# Sequential mutations in a nanobody against a 4'-phosphopantetheinyl transferase domain-containing protein from Agaricomycetes

Target sequence: MAILGIGVDLVNIPRITALLSRRDSQRFASRILSPDELALWQSIPLNRRVQFLAVRWGVKEAAYKAMFPVVRPTWKDLTYHGAKVADDGQWLKPSLTYRPPASSIPVIGRIHVSVSHDADYVYASVLVDGYS

Starting nanobody sequence: QVQLQESGGGLVQPGGSLRLSCAASGSITSFDDMGWYRQAPGKQREQVATIERDGSALYADSVKGRFTISRDNAKNTVYLQMNSLKPEDTAVYYCNAYRLTRGGGDIVSWGQGTQVTVSS

Folding the sequences together gives this model.
Amino acid sequence: MAILGIGVDLVNIPRITALLSRRDSQRFASRILSPDELALWQSIPLNRRVQFLAVRWGVKEAAYKAMFPVVRPTWKDLTYHGAKVADDGQWLKPSLTYRPPASSIPVIGRIHVSVSHDADYVYASVLVDGYS
Amino acid sequence: QVQLQESGGGLVQPGGSLRLSCAASGSITSFDDMGWYRQAPGKQREQVATIERDGSALYADSVKGRFTISRDNAKNTVYLQMNSLKPEDTAVYYCNAYRLTRGGGDIVSWGQGTQVTVSS
């Protein structure tokens, strides 16, 4: 299985805080977050929203770097799903879904994502398999 | 899945008190935040109070000094003590639980809500 690309991004959380403080936070978040992500962001505690956004920012920046130039995803084409416990108790690892506008046919394989955060930083890594 | 059930709502006169309870079907120590939200007719839902695992609490400005959030880990229950109630506090009150997972996920659980009405 060939690798199409790898991308990484490092996000300074205080920089995201500053962006939110200078803007309408709802409008800014809506430009970055897909509809599903925005709905979740609106339902979490206020003090958790900056990091939520920082994670999606980093993942989507890393995804762009991994897919370019074969695919040029937009912010809203991508949805990040953090690790979850499924209904059967099984842990589901994080995933990234790419849903391009209609009429596009993706030429990429599976997308792998990992996120780490410590103190003021979020680190995101995205690896995309080739299609063959 | 943790299920949350609110109780303790009702009709009360201005200046009165109520205590809301939120019983969880599982351990509340598995969540990073527990909290109370409210929604009045025709208004957006707003955060009222949250309490972290370590007991740290945050309150909306409109309820500071009147409301107290607390948790009882042994009973898997979160409480909202509401004193000096005003007609403006009339709303459906929802319990909420939030967990940040190790992989950057967000687990959110909501209760079904309990009606609080402050009226003479």
């Amino acid at each position: 299985m060939a690798i199409l690309g790898i991308g990484v991004d490092l996000v300074n959380i205080p920089r995201i805080t500053a962006l939110l403080s200078r803007r309408d936070s709802q409008r800014f978040a809506s430009r970055i977050l897909s509809p599903d992500e925005l709905a979740l962001w609106q339902s979490i505690p206020l003090n958790r929203r900056v990091q939520f956004l920082a994670v999606r920012w980093g993942v989507k920046e890393a995804a762009y770097k991994a897919m370019f130039p074969v695919v040029r995803p937009t912010w809203k084409d991508l949805t990040y799903h953090g690790a979850k416990v499924a209904d059967d108790g099984q842990w589901l690892k994080p995933s990234l879904t790419y849903r391009p506008p209609a009429s596009s046919i993706p030429v990429i394989g599976r997308i792998h994502v990992s996120v780490s955060h410590d103190a003021d930083y979020v680190y995101a890594s995205v690896l995309v398999d080739g299609y063959s | 899945q943790v299920q949350l059930q609110e109780s303790g709502g009702g009709l009360v006169q201005p200046g009165g008190s109520l205590r809301l309870s939120c019983a969880a079907s599982g351990s509340i120590t598995s969540f990073d935040d527990m909290g109370w939200y409210r929604q009045a007719p025709g208004k957006q839902r707003e955060q009222v109070a949250t309490i972290e695992r370590d007991g740290s609490a945050l309150y909306a400005d409109s309820v500071k000094g009147r409301f107290t959030i607390s948790r009882d880990n042994a009973k898997n229950t979160v409480y909202l003590q509401m004193n000096s109630l005003k007609p403006e506090d009339t709303a459906v009150y929802y319990c909420n639980a939030y967990r940040l997972t190790r992989g950057g996920g967000d687990i959110v659980s909501w209760g079904q809500g309990t009606q609080v009405t402050v009226s003479s």

Every structure and every binding outcome described here was computed; nothing was measured in the laboratory.

## CDR3 beside the target's I44–R48 segment

The first mutant carried two CDR3 mutations in the starting sequence, which served as the first template: Y to I at position 98 and G to L at position 104 (numbered sequentially along the chain). The predicted effect was strongly negative, and the template was kept. In the template, Y98 packed against I44, P45 and R48 of the target, while G104 only grazed R56, Y80 and G82. The mutant could not be placed with confidence, so its new contacts are unknown. Isoleucine lacks tyrosine's aromatic ring and hydroxyl, which may have mattered, but the change at G104 could equally be responsible.

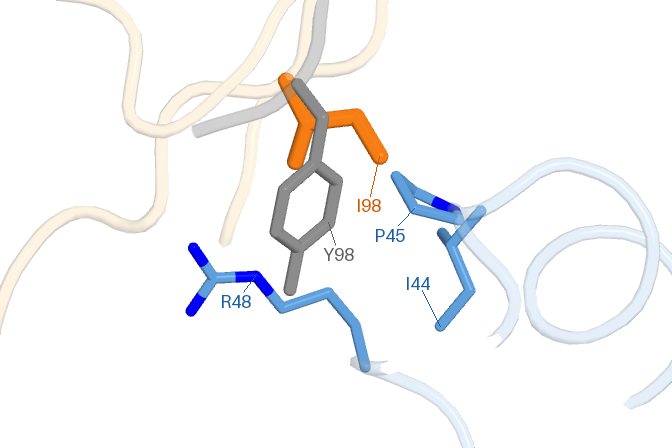
Close-up of Y98I laid onto the earlier design's pose, with the old side chain in gray, the new one in orange and target residues I44, P45 and R48 in blue. Dashes in these pictures mark polar contacts in a single prediction; the text goes by what most predictions agree on, which may be fewer bonds.

The next mutant combined Y to F at position 98 with G to I at position 104. It was expected to reduce affinity greatly, and the template did not change. Phenylalanine keeps the ring that tyrosine laid against I44, P45 and R48 but lacks the hydroxyl. Again no reliable placement emerged. The loss may reflect the missing polar group, the bulk added at G104, or both.

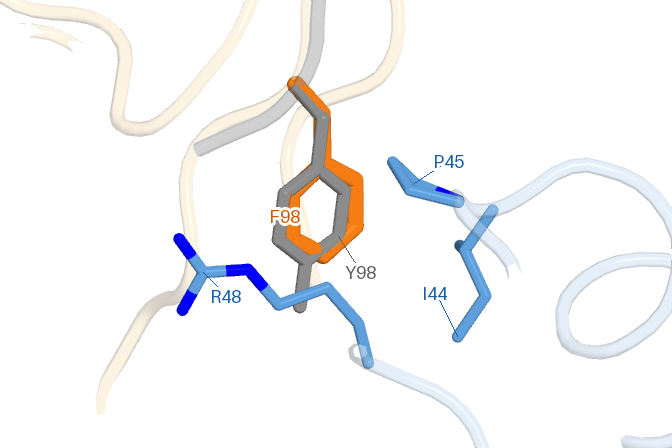
Close-up of Y98F laid onto the earlier design's pose, with target residues I44, P45 and R48.

A single mutation followed, I to F at position 107, near the end of CDR3. The predicted effect was negative, and the template stayed in place. I107 had no lasting contact with the target, and the position of F107 was not confidently modelled. The contacts therefore do not explain the result; the larger aromatic side chain may simply have fitted the loop poorly.

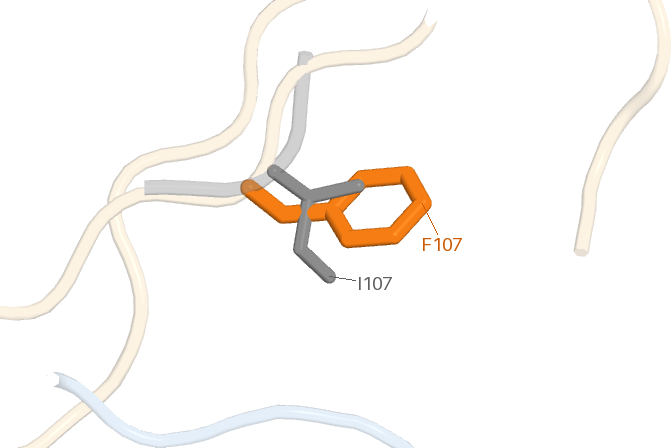
Close-up of I107F, with no target residue close enough to be drawn.

Another mutant paired Y to R at position 98 with G to S at position 105. Its affinity was expected to fall sharply, so the template was retained. The change replaced the aromatic Y98 with a positive charge in a spot next to the target's own R48, and repulsion between the two is a plausible cause. G105 had made only slight contact with G82 and A83. With no confident pose for the mutant, the share of each mutation remains open.

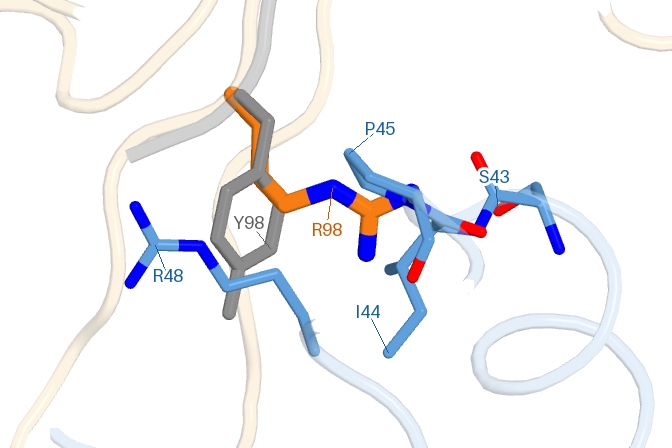
Close-up of Y98R laid onto the earlier design's pose, with target residues S43, I44, P45 and R48.

## The CDR3 tip, Q51 and W91

Two neighboring CDR3 positions were then changed together: L to M at position 100 and R to P at position 102. The predicted effect was positive, and this mutant became the template. L100 had lightly touched Q51 and H117, whereas M100 packed on Q51. R102 had no steady partner; P102 packed on A83 and W91, and its backbone hydrogen-bonded to the backbone of A83. Exchanging an idle charged side chain for a compact nonpolar one probably suited this surface, although the two mutations were not separated.

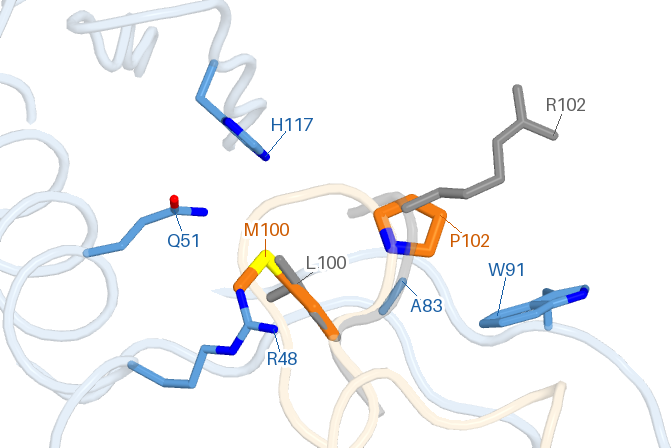
Close-up of R102P and L100M, with target residues R48, Q51, A83, W91 and H117.

At the adjacent position, G to W at position 103 was tested alone. It was expected to enhance affinity and was carried forward as the template. The backbone hydrogen bond from position 103 to Y80 survived, and the new indole side chain packed on W91 and P94. Nearby, M100 gained packing on H117 and I107 on W91, while the T101 side chain moved its hydrogen bond from the backbone of A83 to that of G82. A large aromatic group likely filled space that glycine had left empty beside W91.

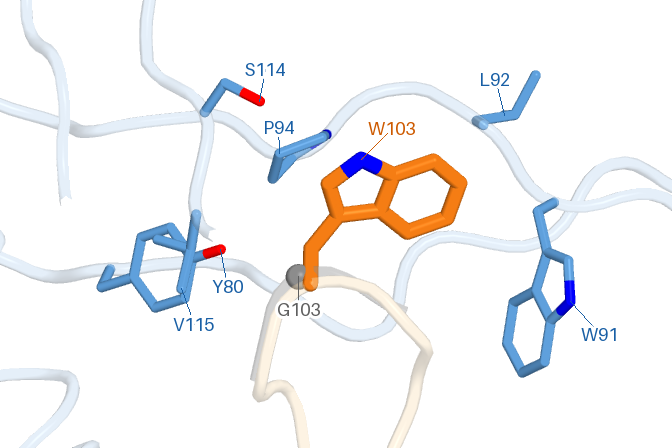
Close-up of G103W, with target residues Y80, W91, L92, P94, S114 and V115.

The following mutant carried P to L at position 102 and V to I at position 108. The predicted effect was strongly negative, leaving the template as it was. P102 had packed on W91, but L102 only brushed A83 and W91. V108 had packed on L40, and I108 turned to I44 instead. M100 also lost H117, and T101 switched its hydrogen bond back to the backbone of A83. The more flexible leucine may have loosened the loop, though the change at 108 cannot be excluded.

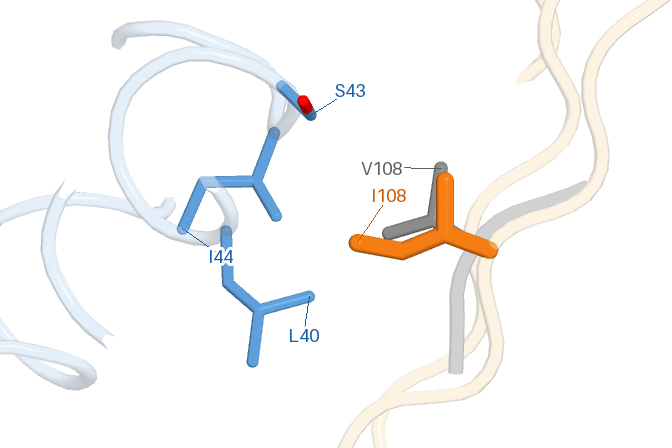
Close-up of V108I, with target residues L40, S43 and I44.

## CDR1 and CDR2 around R48

Outside CDR3, D to G at position 32 in CDR1 was combined with E to R at position 52 in CDR2. This mutant was expected to reduce affinity, and the template remained. E52 had formed a salt bridge with R48; R52 placed a like charge close to it, and D32's slight contact with the same residue disappeared. Removing negative charge and adding positive charge beside an arginine is a likely cause. The hydrogen bond from N96 to the backbone of S43 was lost as well, while I28 gained packing on V85.

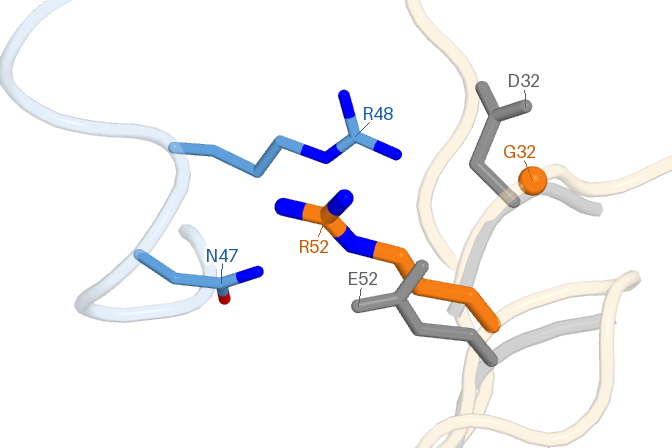
Close-up of E52R and D32G, with target residues N47 and R48.

## The two ends of CDR3 and its center

Mutations near both ends of the loop came next: N to D at position 96 and I to V at position 107. Affinity was predicted to drop heavily, and the template was not replaced. The N96 side chain had hydrogen-bonded to the backbone of S43, and I107 had packed on W91. The mutant had no trustworthy pose, so neither replacement contact can be described. Aspartate brings a charge where asparagine was neutral, and valine is smaller than isoleucine; either difference might have contributed.

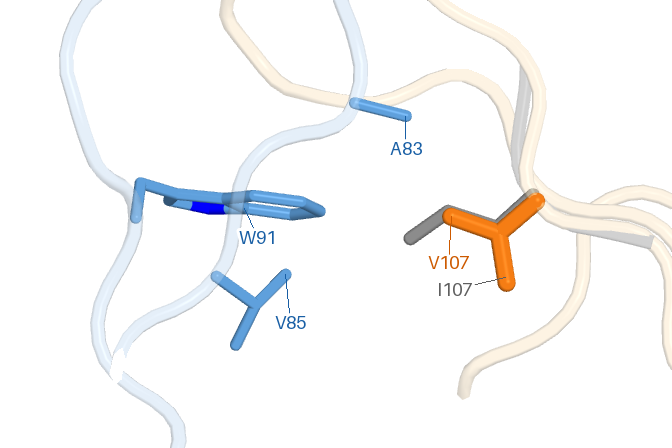
Close-up of I107V laid onto the earlier design's pose, with target residues A83, V85 and W91.

A further pair was M to L at position 100 and V to H at position 108. The predicted effect was strongly negative, and the template persisted. M100 had packed on Q51 and H117, and V108 on the hydrophobic L40. The mutant's interface was not resolved with confidence. A polar histidine is a less natural neighbor for L40 than valine, which may account for part of the loss.

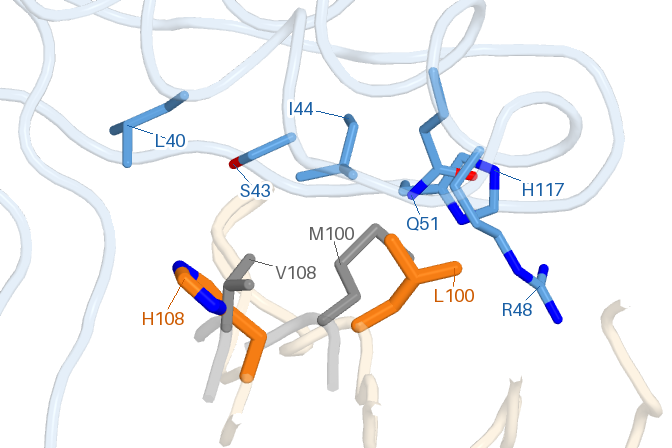
Close-up of M100L and V108H, with target residues L40, S43, I44, R48, Q51 and H117.

R to A at position 99 was examined on its own. The predicted effect was negative, and the template was unchanged. R99 had packed on W91, and A99 had no steady contact with the target. The short alanine side chain was probably unable to cover the tryptophan.

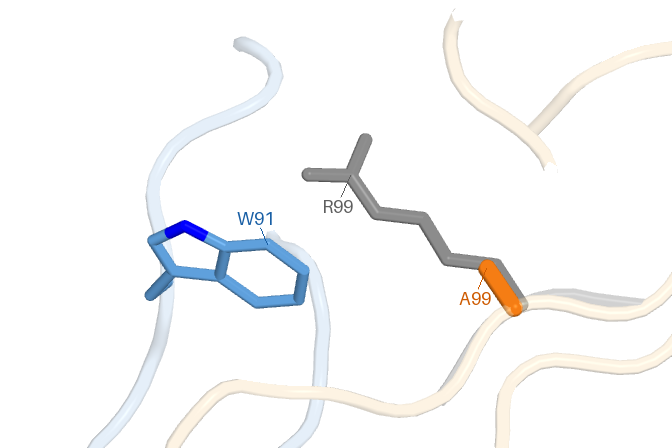
Close-up of R99A, with target residue W91.

Two adjacent glycines were then replaced, G to L at position 104 and G to S at position 105. A large loss of affinity was predicted, and the template stood. The mutant did gain contacts: L104 packed on V55, V115, S116 and H117, while S105 packed on G82 and hydrogen-bonded to the backbone of A83. Yet the backbone hydrogen bond from position 104 to R56 was gone, as were M100's packing on Q51 and H117 and T101's hydrogen bond to the backbone of G82. The added side chains may have displaced a loop that relied on small residues.

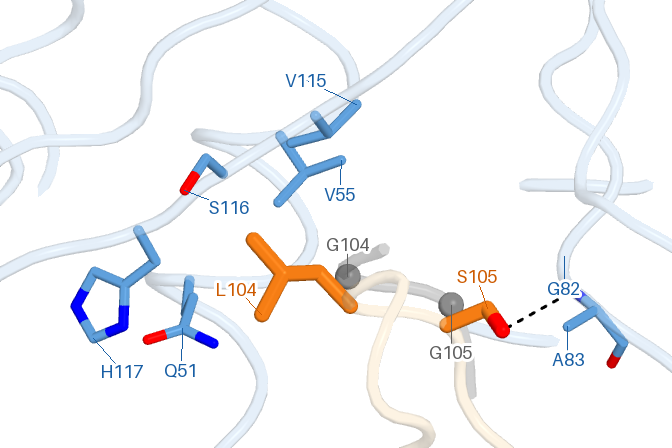
Close-up of G104L and G105S, with target residues Q51, V55, G82, A83, V115, S116 and H117.

P to F at position 102 was also made alone. It was expected to reduce affinity greatly, and the template was kept. F102 lost proline's packing on W91 and found no steady partner. T101 lost its hydrogen bond to the backbone of G82 and its packing on A83, and W103 left W91 for A83. Phenylalanine was probably too bulky here, despite being hydrophobic.

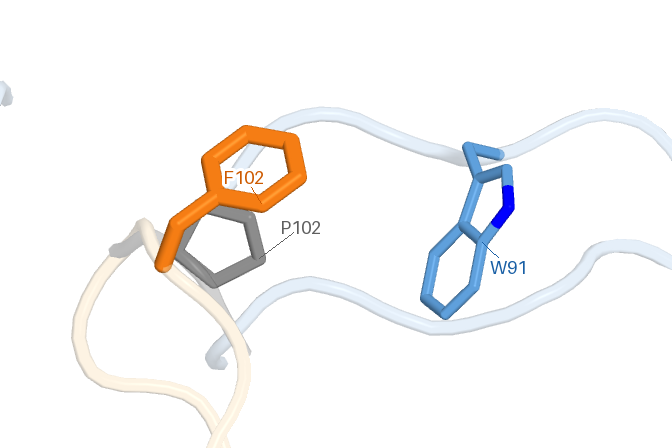
Close-up of P102F, with target residue W91.

The next mutant joined W to F at position 103 with D to E at position 106. The predicted effect was negative, so the template held. F103 preserved the backbone hydrogen bond to Y80 and the packing on W91 and P94. E106 kept its salt bridge with R56 and its packing on F52 but lost L40. These contacts explain the result only in part; phenylalanine's smaller ring may have covered W91 less fully.

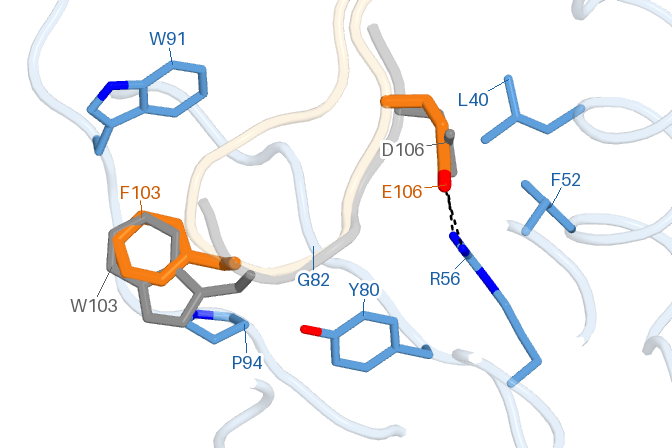
Close-up of W103F and D106E, with target residues L40, F52, R56, Y80, G82, W91 and P94.

Positions 100 and 102 were changed together once more, M to L and P to N. The predicted effect was strongly negative, and the template endured. L100 only skimmed Q51 and H117, where M100 had packed, and N102 gave up W91 for faint contact with V115 and H117. T101 lost both its hydrogen bond to the backbone of G82 and its packing on A83, and W103 shifted from W91 to A83. Polar asparagine is a poor substitute for proline beside a tryptophan, which may be one reason.

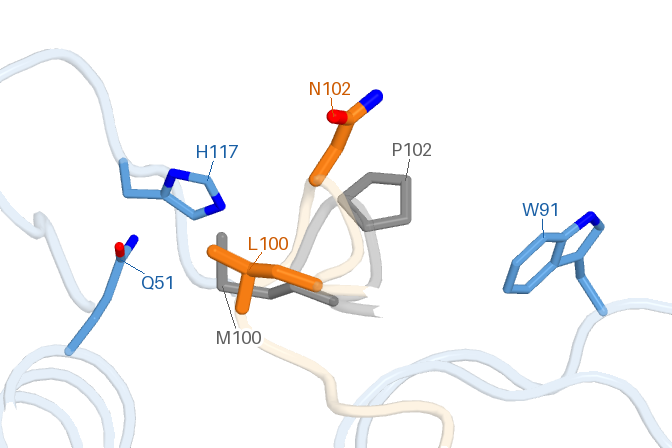
Close-up of M100L and P102N, with target residues Q51, W91 and H117.

## CDR2 at N47 and CDR3 at Q51

This mutant carried L to N at position 58 in CDR2 and M to Q at position 100 in CDR3. It was expected to enhance affinity and became the template. L58 had packed on N47, and N58 had no lasting contact. Q100 exchanged methionine's packing on Q51 and H117 for a hydrogen bond to Q51. E52 gave up its salt bridge with R48 and hydrogen-bonded to N47. Matching polar target residues with polar side chains may have helped, but the mutations were not tested apart.

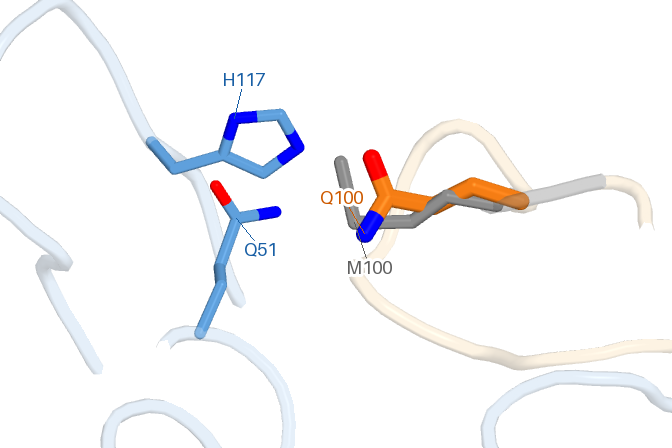
Close-up of M100Q, with target residues Q51 and H117.

## The overall best design

That mutant was the best of the series, with a predicted affinity far better than that of the starting sequence. It differed from the start by L58N, L100Q, R102P and G103W.

Final nanobody sequence: QVQLQESGGGLVQPGGSLRLSCAASGSITSFDDMGWYRQAPGKQREQVATIERDGSANYADSVKGRFTISRDNAKNTVYLQMNSLKPEDTAVYYCNAYRQTPWGGDIVSWGQGTQVTVSS

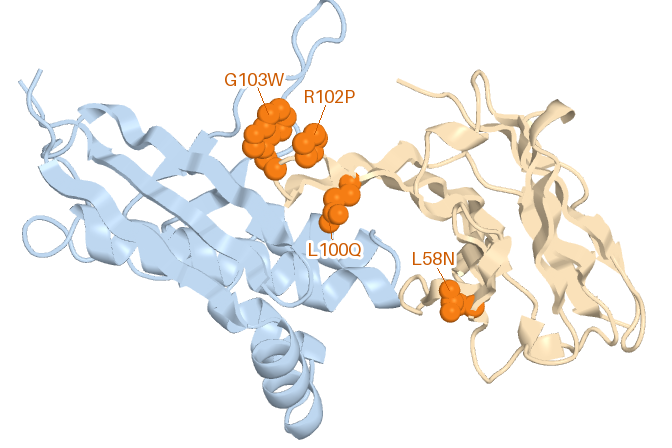
The whole final complex, with the target in pale blue, the binder in pale orange and the side chains that differ from the start as orange spheres.

## What this target wants from a binder

The predictions favor a CDR3 built around the target's W91. Position 103 gained from a large aromatic side chain, and tryptophan is the supported choice. Position 102 favored compact proline: leucine, phenylalanine and asparagine all fared much worse, and phenylalanine did so alone. Position 99 needs a side chain long enough to reach W91, as arginine does and alanine does not.

At position 100, facing Q51, methionine and then glutamine appeared in improved designs, while returns to leucine accompanied large losses; a partner mutation was present every time. Tyrosine at 98 seems well suited to I44, P45 and R48, and small glycines at 104 and 105 seem best left alone, but these positions were never tested separately from one another or from neighbors.

Near R48, added positive charge is best avoided. A salt bridge from E52 to R48 is not essential, however, since the best design lacked it. D106 pairs with R56 and is a sensible residue to keep, as are N96, I107 and V108, although only I107F was tested alone among changes at these four positions. D33, Q47, T101 and W110 also contact the target in the final model, but they were never varied, so their importance remains untested.